# Mutating a nanobody against a four-helix bundle protein

The target is a four-helix bundle protein from Bacteroidota, possibly one domain of a longer chain, and the binder is a nanobody (VHH).

Target sequence: MDINDLSVYKRSMRLAEKIWAEVDDWPSFAKYSVGTQLTQAADSIAANISEGHGRYHFGENRQFCYYARGSLQETITWLQKVKSRDLITDERYEELSDELVEIRQMLNGYIRSIGNSQDS

Starting nanobody: QVQLVESGGALVQPGGSLRLSCAASGRISSVKSVRWYRQAPGKEREWVAYINAAGDRILYEDSVKGRFTISRDDARNTVYLQMNSLKPEDTAVYYCAARTFRGLRAIDYWGQGTQVTVSS

Predicted structure:
Amino acid sequence: MDINDLSVYKRSMRLAEKIWAEVDDWPSFAKYSVGTQLTQAADSIAANISEGHGRYHFGENRQFCYYARGSLQETITWLQKVKSRDLITDERYEELSDELVEIRQMLNGYIRSIGNSQDS
Amino acid sequence: QVQLVESGGALVQPGGSLRLSCAASGRISSVKSVRWYRQAPGKEREWVAYINAAGDRILYEDSVKGRFTISRDDARNTVYLQMNSLKPEDTAVYYCAARTFRGLRAIDYWGQGTQVTVSS
Repeated sequence: MDINDLSVYKRSMRLAEKIWAEVDDWPSFAKYSVGTQLTQAADSIAANISEGHGRYHFGENRQFCYYARGSLQETITWLQKVKSRDLITDERYEELSDELVEIRQMLNGYIRSIGNSQDS
Repeated sequence: QVQLVESGGALVQPGGSLRLSCAASGRISSVKSVRWYRQAPGKEREWVAYINAAGDRILYEDSVKGRFTISRDDARNTVYLQMNSLKPEDTAVYYCAARTFRGLRAIDYWGQGTQVTVSS
């Protein structure tokens, strides 16, 4: 399966672009402090999924997906801080937060599927 | 303060085109970005397209990429959404939202929306 056909990867890539666009709007202090942390965490979701997908062994793939799930949780935490600092509106926070929850559900499903497909 | 008015919504057949306008009463050049959203009956509001202040960063929702084009005309204080190859699933009220900052505090200004209906 091509990584570009994997729904959780595509959704994670798009989510990270939305976060980048959000941070790009910010005043410089916020952009280059908390913005750096948030974008780094968000970008790491898809990056870890992609690295795991490139691994030969299912166990390695699963491990990188665990790293991706960790990065997803870190993204949620930074987004809560961003909301508490008024750097995004409540409506925008809810949209991004809901998308992260959906991606987490998809990622958990993908993790469960690793090694279950017919490889023999 | 910025006040926004959307216009250009209409009834159109599948495959047709419409151009939506988002006209601002204040200087649109003072906003950091403009987003188009849509809300179909019984569904949550979803973002559609994004353009930053400089006009050099543009993002689209996957379902509209290649069919919709966002642009801005700062001299006319207006942001446009060109919608081509319209499908019934594009039926929604379309809103524009302008993002500004007061210090670090994000503020969104919303228009009232314009109805787009795609049906035979």

The site on the target spans a helical stretch including R14, E17, K18, E22 and D25, the loops carrying W26 to P27 and D86 to T89, and the helix bearing R92 and E95. Numbering is sequential along each chain and follows no antibody scheme.

Every structure and outcome here is computed, with nothing measured in a lab. Each variant is made from, and compared with, the current lead: the best design so far, initially the starting nanobody. Mutations are always in the binder.

## S33->R

S33 in CDR1 hydrogen-bonds to target D25. Arginine here is predicted to destabilize the complex greatly, and no reliable binding mode emerges. Although its charge complements aspartate, it is probably too long for the space serine occupies.

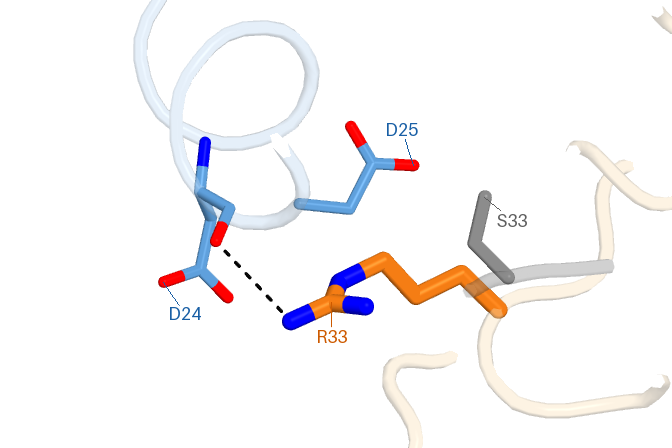
S33->R beside target D24 and D25, with the old side chain gray, the new one orange and target residues blue. Each close-up shows one of several predicted models, with close polar atoms joined by dashes; a bond that most other predictions lack is treated as absent in the text.

## A106->V

A106 in CDR3 makes a backbone-to-backbone hydrogen bond with target D86 and rests against target L87 and I88. The valine variant ranks far worse. It cannot be placed with confidence, perhaps because a branched side chain crowds the closely paired backbones.

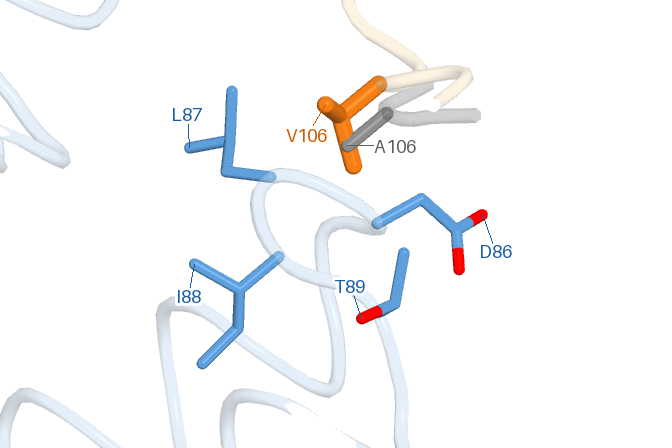
A106->V with target D86, L87, I88 and T89.

## R99->E

R99 in CDR3 forms a salt bridge with target E22. With glutamate, computed binding goes down sharply and the docking becomes uncertain. The reversal likely turns attraction to this acidic patch into repulsion.

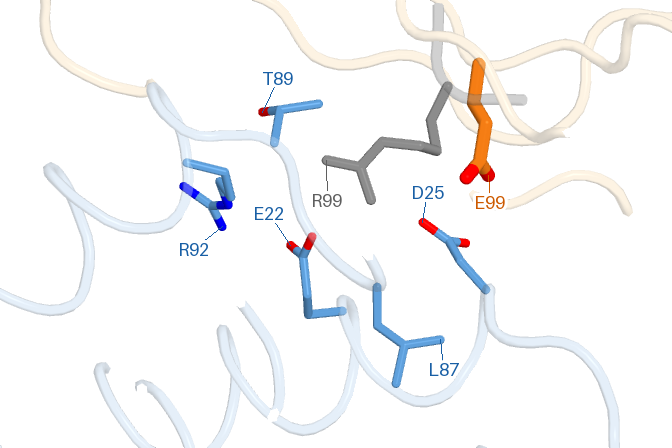
R99->E overlaid on the earlier pose, near target E22, D25 and R92.

## F101->L

F101 in CDR3 lies across target D25, W26 and P27. Leucine is computed to be highly unfavorable, leaving no dependable pose. Hydrophobicity alone seems insufficient where a broad, flat ring can cover tryptophan and proline.

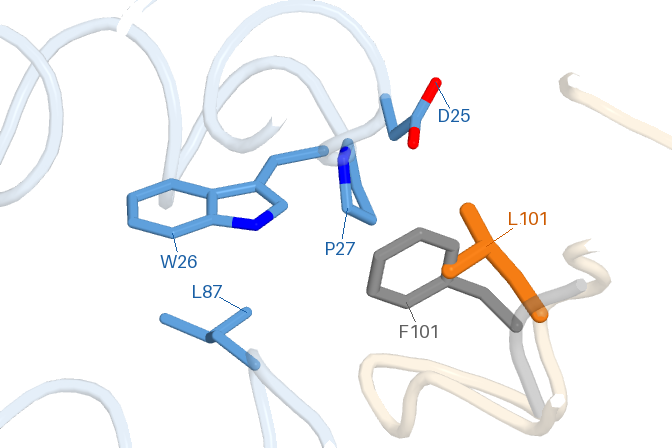
F101->L with target D25, W26, P27 and L87.

## R105->K

R105 in CDR3 leans on target D86. The lysine variant ranks better and becomes the current lead. K105 touches the same aspartate and keeps the positive charge that should suit it, so the contacts do not explain the gain.

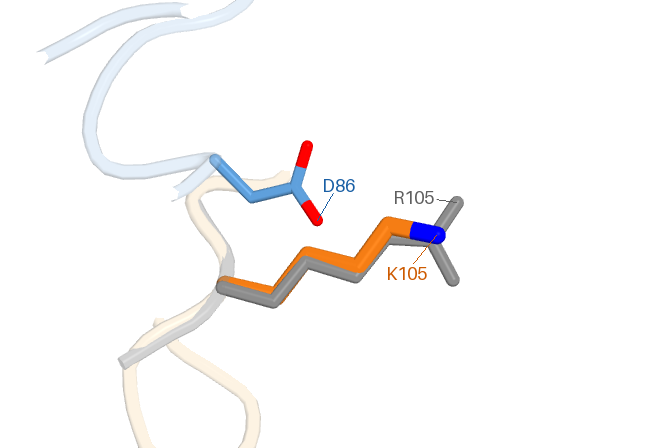
R105->K next to target D86.

## R57->K, R99->Y and L104->G

In the current lead, R57 in CDR2 forms a salt bridge with target E17 and touches target W20. In CDR3, R99 pairs with target E22 near target R92, while L104 covers target P27 and L87. Together, the mutations are predicted to be deleterious.

Y99 hydrogen-bonds to target E22 and the backbone of target L87, but K57 and G104 only graze the surface, and binder D62 loses its salt bridge to target R14. Lost charge pairs and hydrophobic contact may outweigh the new bonds, though no single mutation can be blamed.

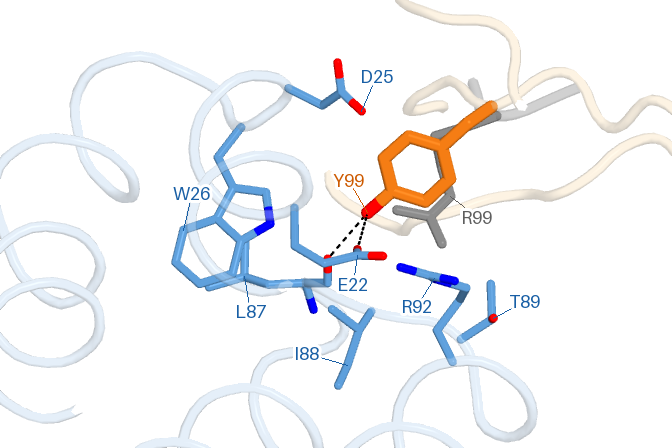
R99->Y among target E22, D25, L87 and R92.

## R35->H, R99->K and K105->N

R35 in CDR1 and R99 both form salt bridges with target E22, close to target R92, and K105 contacts target D86. This variant ranks far worse, with no trustworthy placement. Reduced positive charge facing acidic residues is a plausible cause, but the three effects cannot be separated.

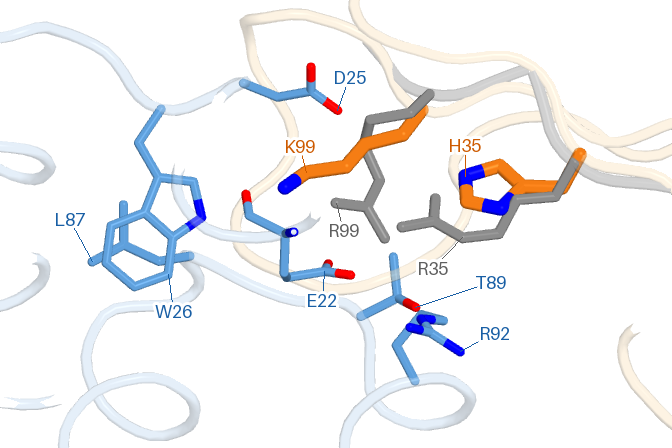
R99->K and R35->H overlaid on the earlier pose, near target E22, D25 and R92.

## I28->T

I28 in CDR1 has no consistent contact with the target. Threonine is predicted to stabilize the complex, and it joins K105 in the current lead. T28 also stays off the target, but binder S33 gains a backbone hydrogen bond to target D25, suggesting an indirect effect on loop shape.

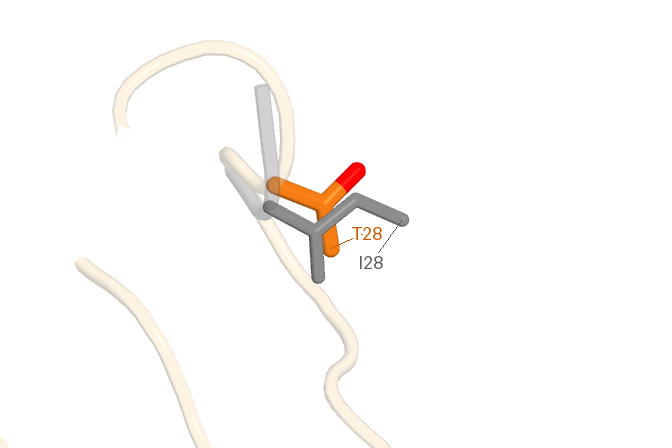
I28->T, with no target residue close enough to draw.

## V31->I, Y50->S and I58->T

Y50 in CDR2 touches target A21 and hydrogen-bonds to its backbone, whereas V31 in CDR1 and I58 in CDR2 make no lasting contact. Computed binding goes up, and all three mutations are carried forward.

None of the new residues steadily engages the target, and binder R35 loses its salt bridge with target E22. The contacts do not account for the improvement, and the credit belongs to the set.

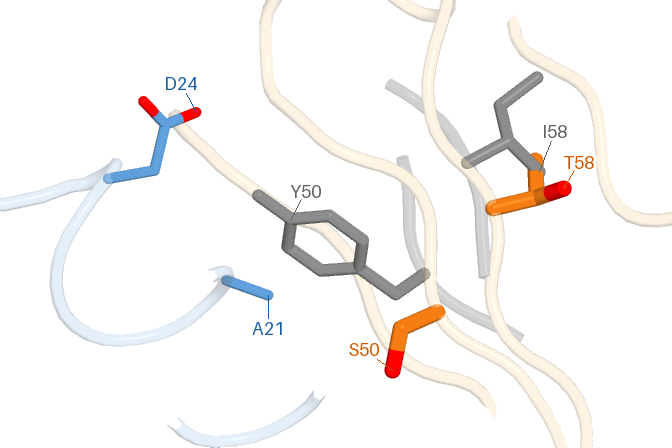
Y50->S and I58->T with target A21 and D24.

## L59->K

L59 in CDR2 sits against target E17 and K18. Lysine is predicted to be strongly deleterious, and the complex has no well-defined arrangement. Leucine probably suits the carbon stems of these charged side chains, while lysine may be repelled by target K18.

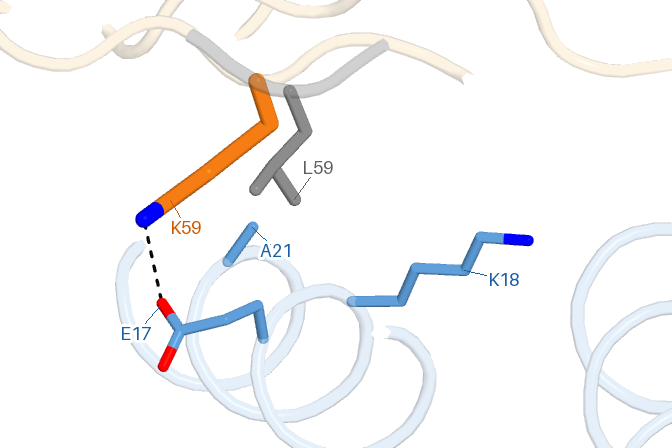
L59->K with target E17, K18 and A21.

## S33->D

S33 now hydrogen-bonds to target D25 through both side chain and backbone. The aspartate variant ranks worse. D33 gains a salt bridge with target R92 but puts negative charge beside target D25, against which binder R99 and F101 no longer pack. Disturbing this cluster appears to cost more than the new bonds return.

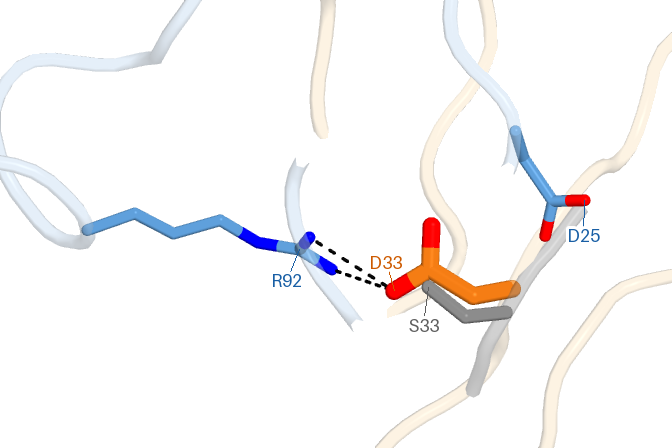
S33->D with target D25 and R92.

## V34->T

V34 in CDR1 makes no regular contact with the target. Threonine is computed to be very unfavorable. T34 makes none either, yet binder S33 loses its backbone bond to target D25, binder Y37 its packing against target E95, and binder L59 its contact with target K18. The salt bridge from binder R35 to target E22 returns without rescuing the variant. This position usually faces the nanobody core, where a hydroxyl could unsettle the fold beneath the interface.

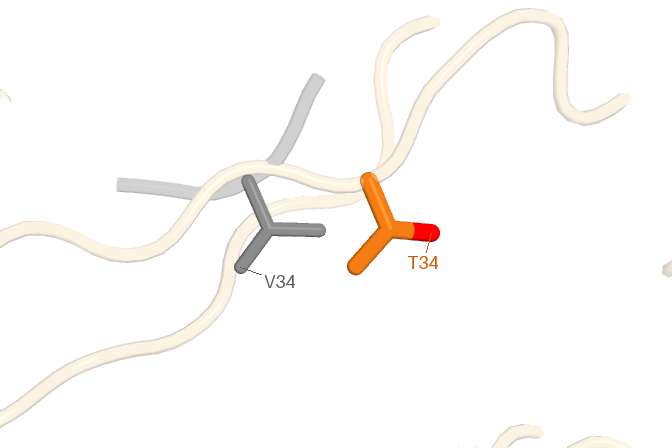
V34->T, with no target residue near enough to show.

## K105->D

K105 rests against target D86. Aspartate sends computed binding steeply down, and no credible pose remains. Repulsion between neighboring acids is the likely reason, consistent with both arginine and lysine being accommodated here.

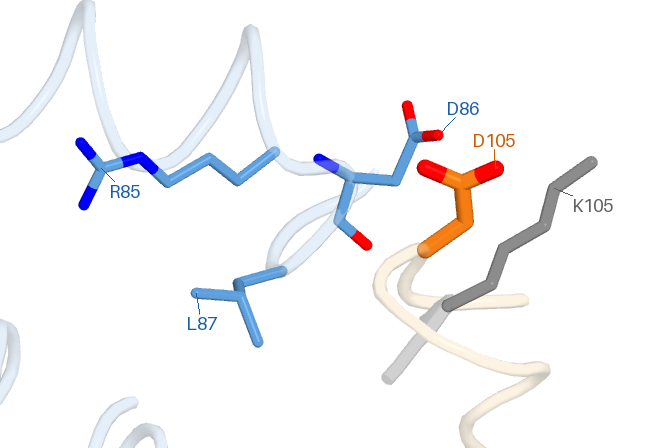
K105->D overlaid on the earlier pose, beside target R85, D86 and L87.

## A106->Q

A106 still pairs its backbone with target D86 and nestles against target L87 and I88. The glutamine variant ranks far worse. The backbone bond survives, but the packing disappears, and binder Y37 lets go of target E95. As with valine, the side chain seems too large for the spot.

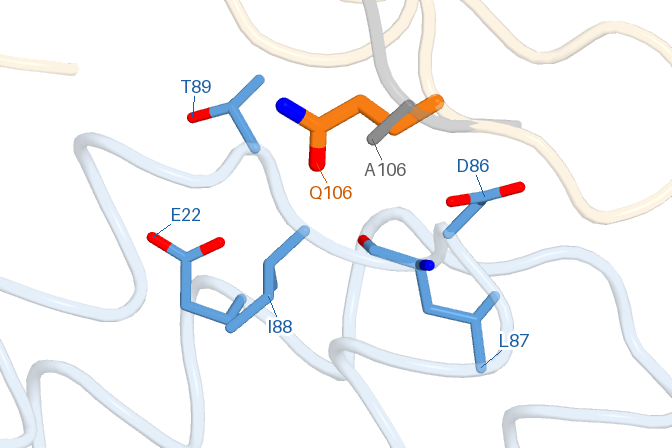
A106->Q with target E22, D86, L87, I88 and T89.

## D56->S

D56 in CDR2 has no steady partner on the target. Serine is predicted to be neutral, so the current lead keeps D56. S56 finds no partner either, which fits a position that contributes little to the interface.

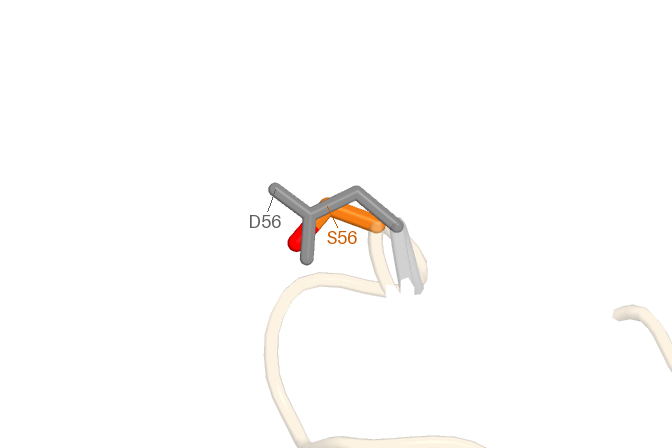
D56->S, with no target residue within drawing range.

## F101->G

F101 continues to cover target D25, W26 and P27. Glycine is predicted to destabilize the complex severely, leaving the binder's placement unresolved. It removes the side chain and may loosen CDR3; taken with the leucine result, this points to the ring as an anchor.

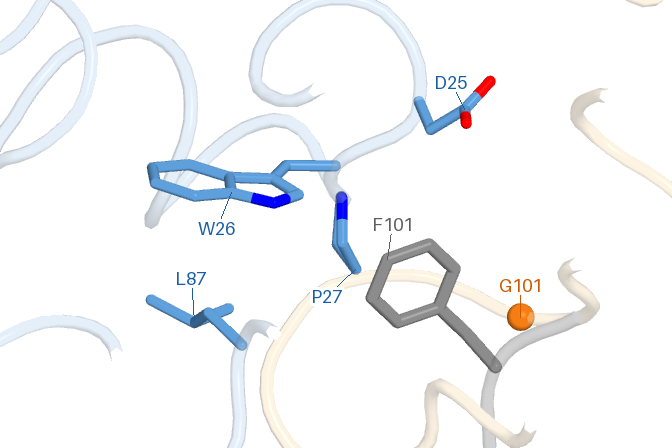
F101->G overlaid on the earlier pose, with target D25, W26, P27 and L87.

## R35->F, L59->V and D108->E

R35 lies against target R92, L59 against target E17 and K18, and D108 in CDR3 hydrogen-bonds to target T89. The combination is computed to be highly unfavorable.

The binder shifts, so that F35 meets target V101 and E102, V59 meets target R11, and E108 has no stable contact. The original interface seems to have given way, though this variant cannot show which mutation is responsible.

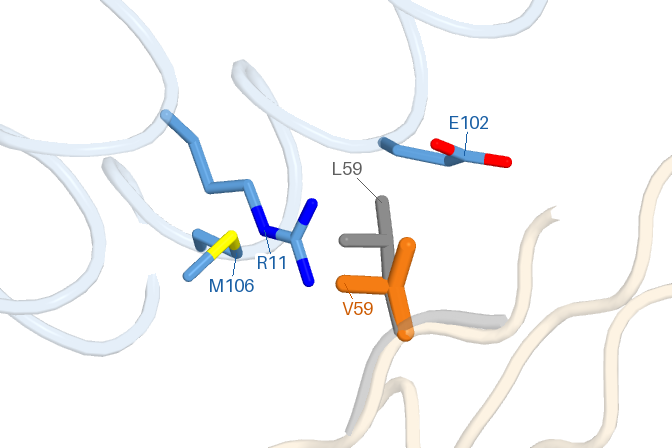
L59->V with the old binder overlaid on the new pose, near target R11, E102 and M106.

## R35->F

R35 touches target R92 despite their shared positive charge. Phenylalanine alone ranks far worse and yields no convincing pose, so this mutation is sufficient for a large loss. Arginine may suit the wider surroundings, which include acidic target E22, better than a rigid nonpolar ring does.

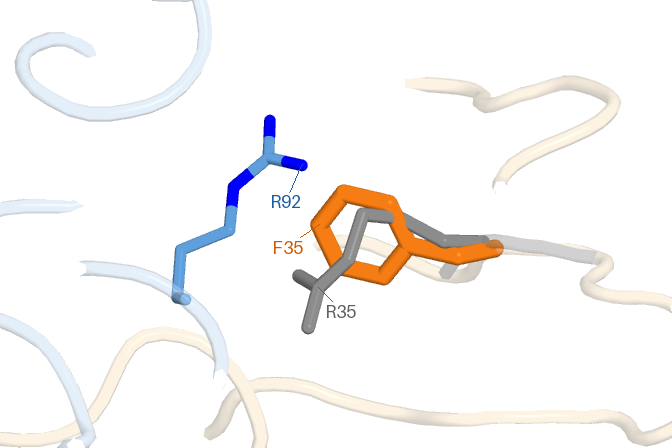
R35->F overlaid on the earlier pose, beside target R92.

## The resulting design

The best design carries I28->T, V31->I, Y50->S, I58->T and R105->K. It ranks far better than the starting nanobody, and its interface is predicted with confidence.

Final nanobody: QVQLVESGGALVQPGGSLRLSCAASGRTSSIKSVRWYRQAPGKEREWVASINAAGDRTLYEDSVKGRFTISRDDARNTVYLQMNSLKPEDTAVYYCAARTFRGLKAIDYWGQGTQVTVSS

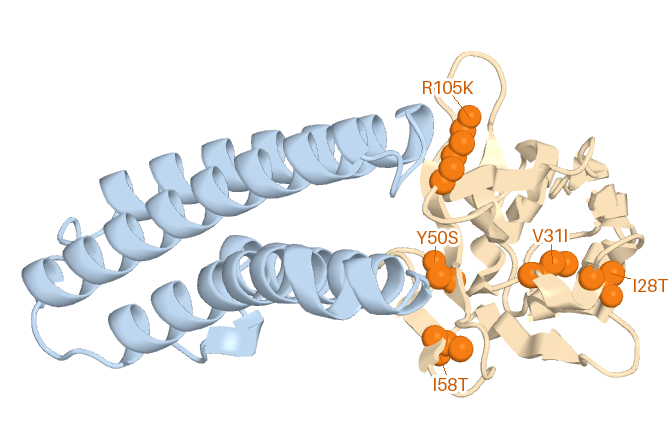
The whole final complex, with the target pale blue, the binder pale orange and side chains that differ from the start as orange spheres.

## What this target wants from a binder

The predictions favor a CDR3 that spans both target loops. It offers aromatic F101 to target D25, W26 and P27, and small A106 to target L87 and I88, with a backbone bond to target D86. Positive side chains face the acids: R99 pairs with target E22, and at binder position 105 lysine is preferred to arginine beside target D86.

Elsewhere, they favor small, uncharged S33 bonding to target D25, arginine at binder position 35, and nonpolar L59 against target E17 and K18. Binder Y37, W47, D62, L104 and D108 also contact the target, though none is tested alone.

The predictions argue against acids at binder positions 33, 99 and 105, extra bulk at 33 or 106, lysine at 59, phenylalanine at 35, a polar residue at 34, and loss of the ring at 101. The computed gains come from keeping the central contacts while making a conservative swap at 105 and changes around the interface in CDR1 and CDR2.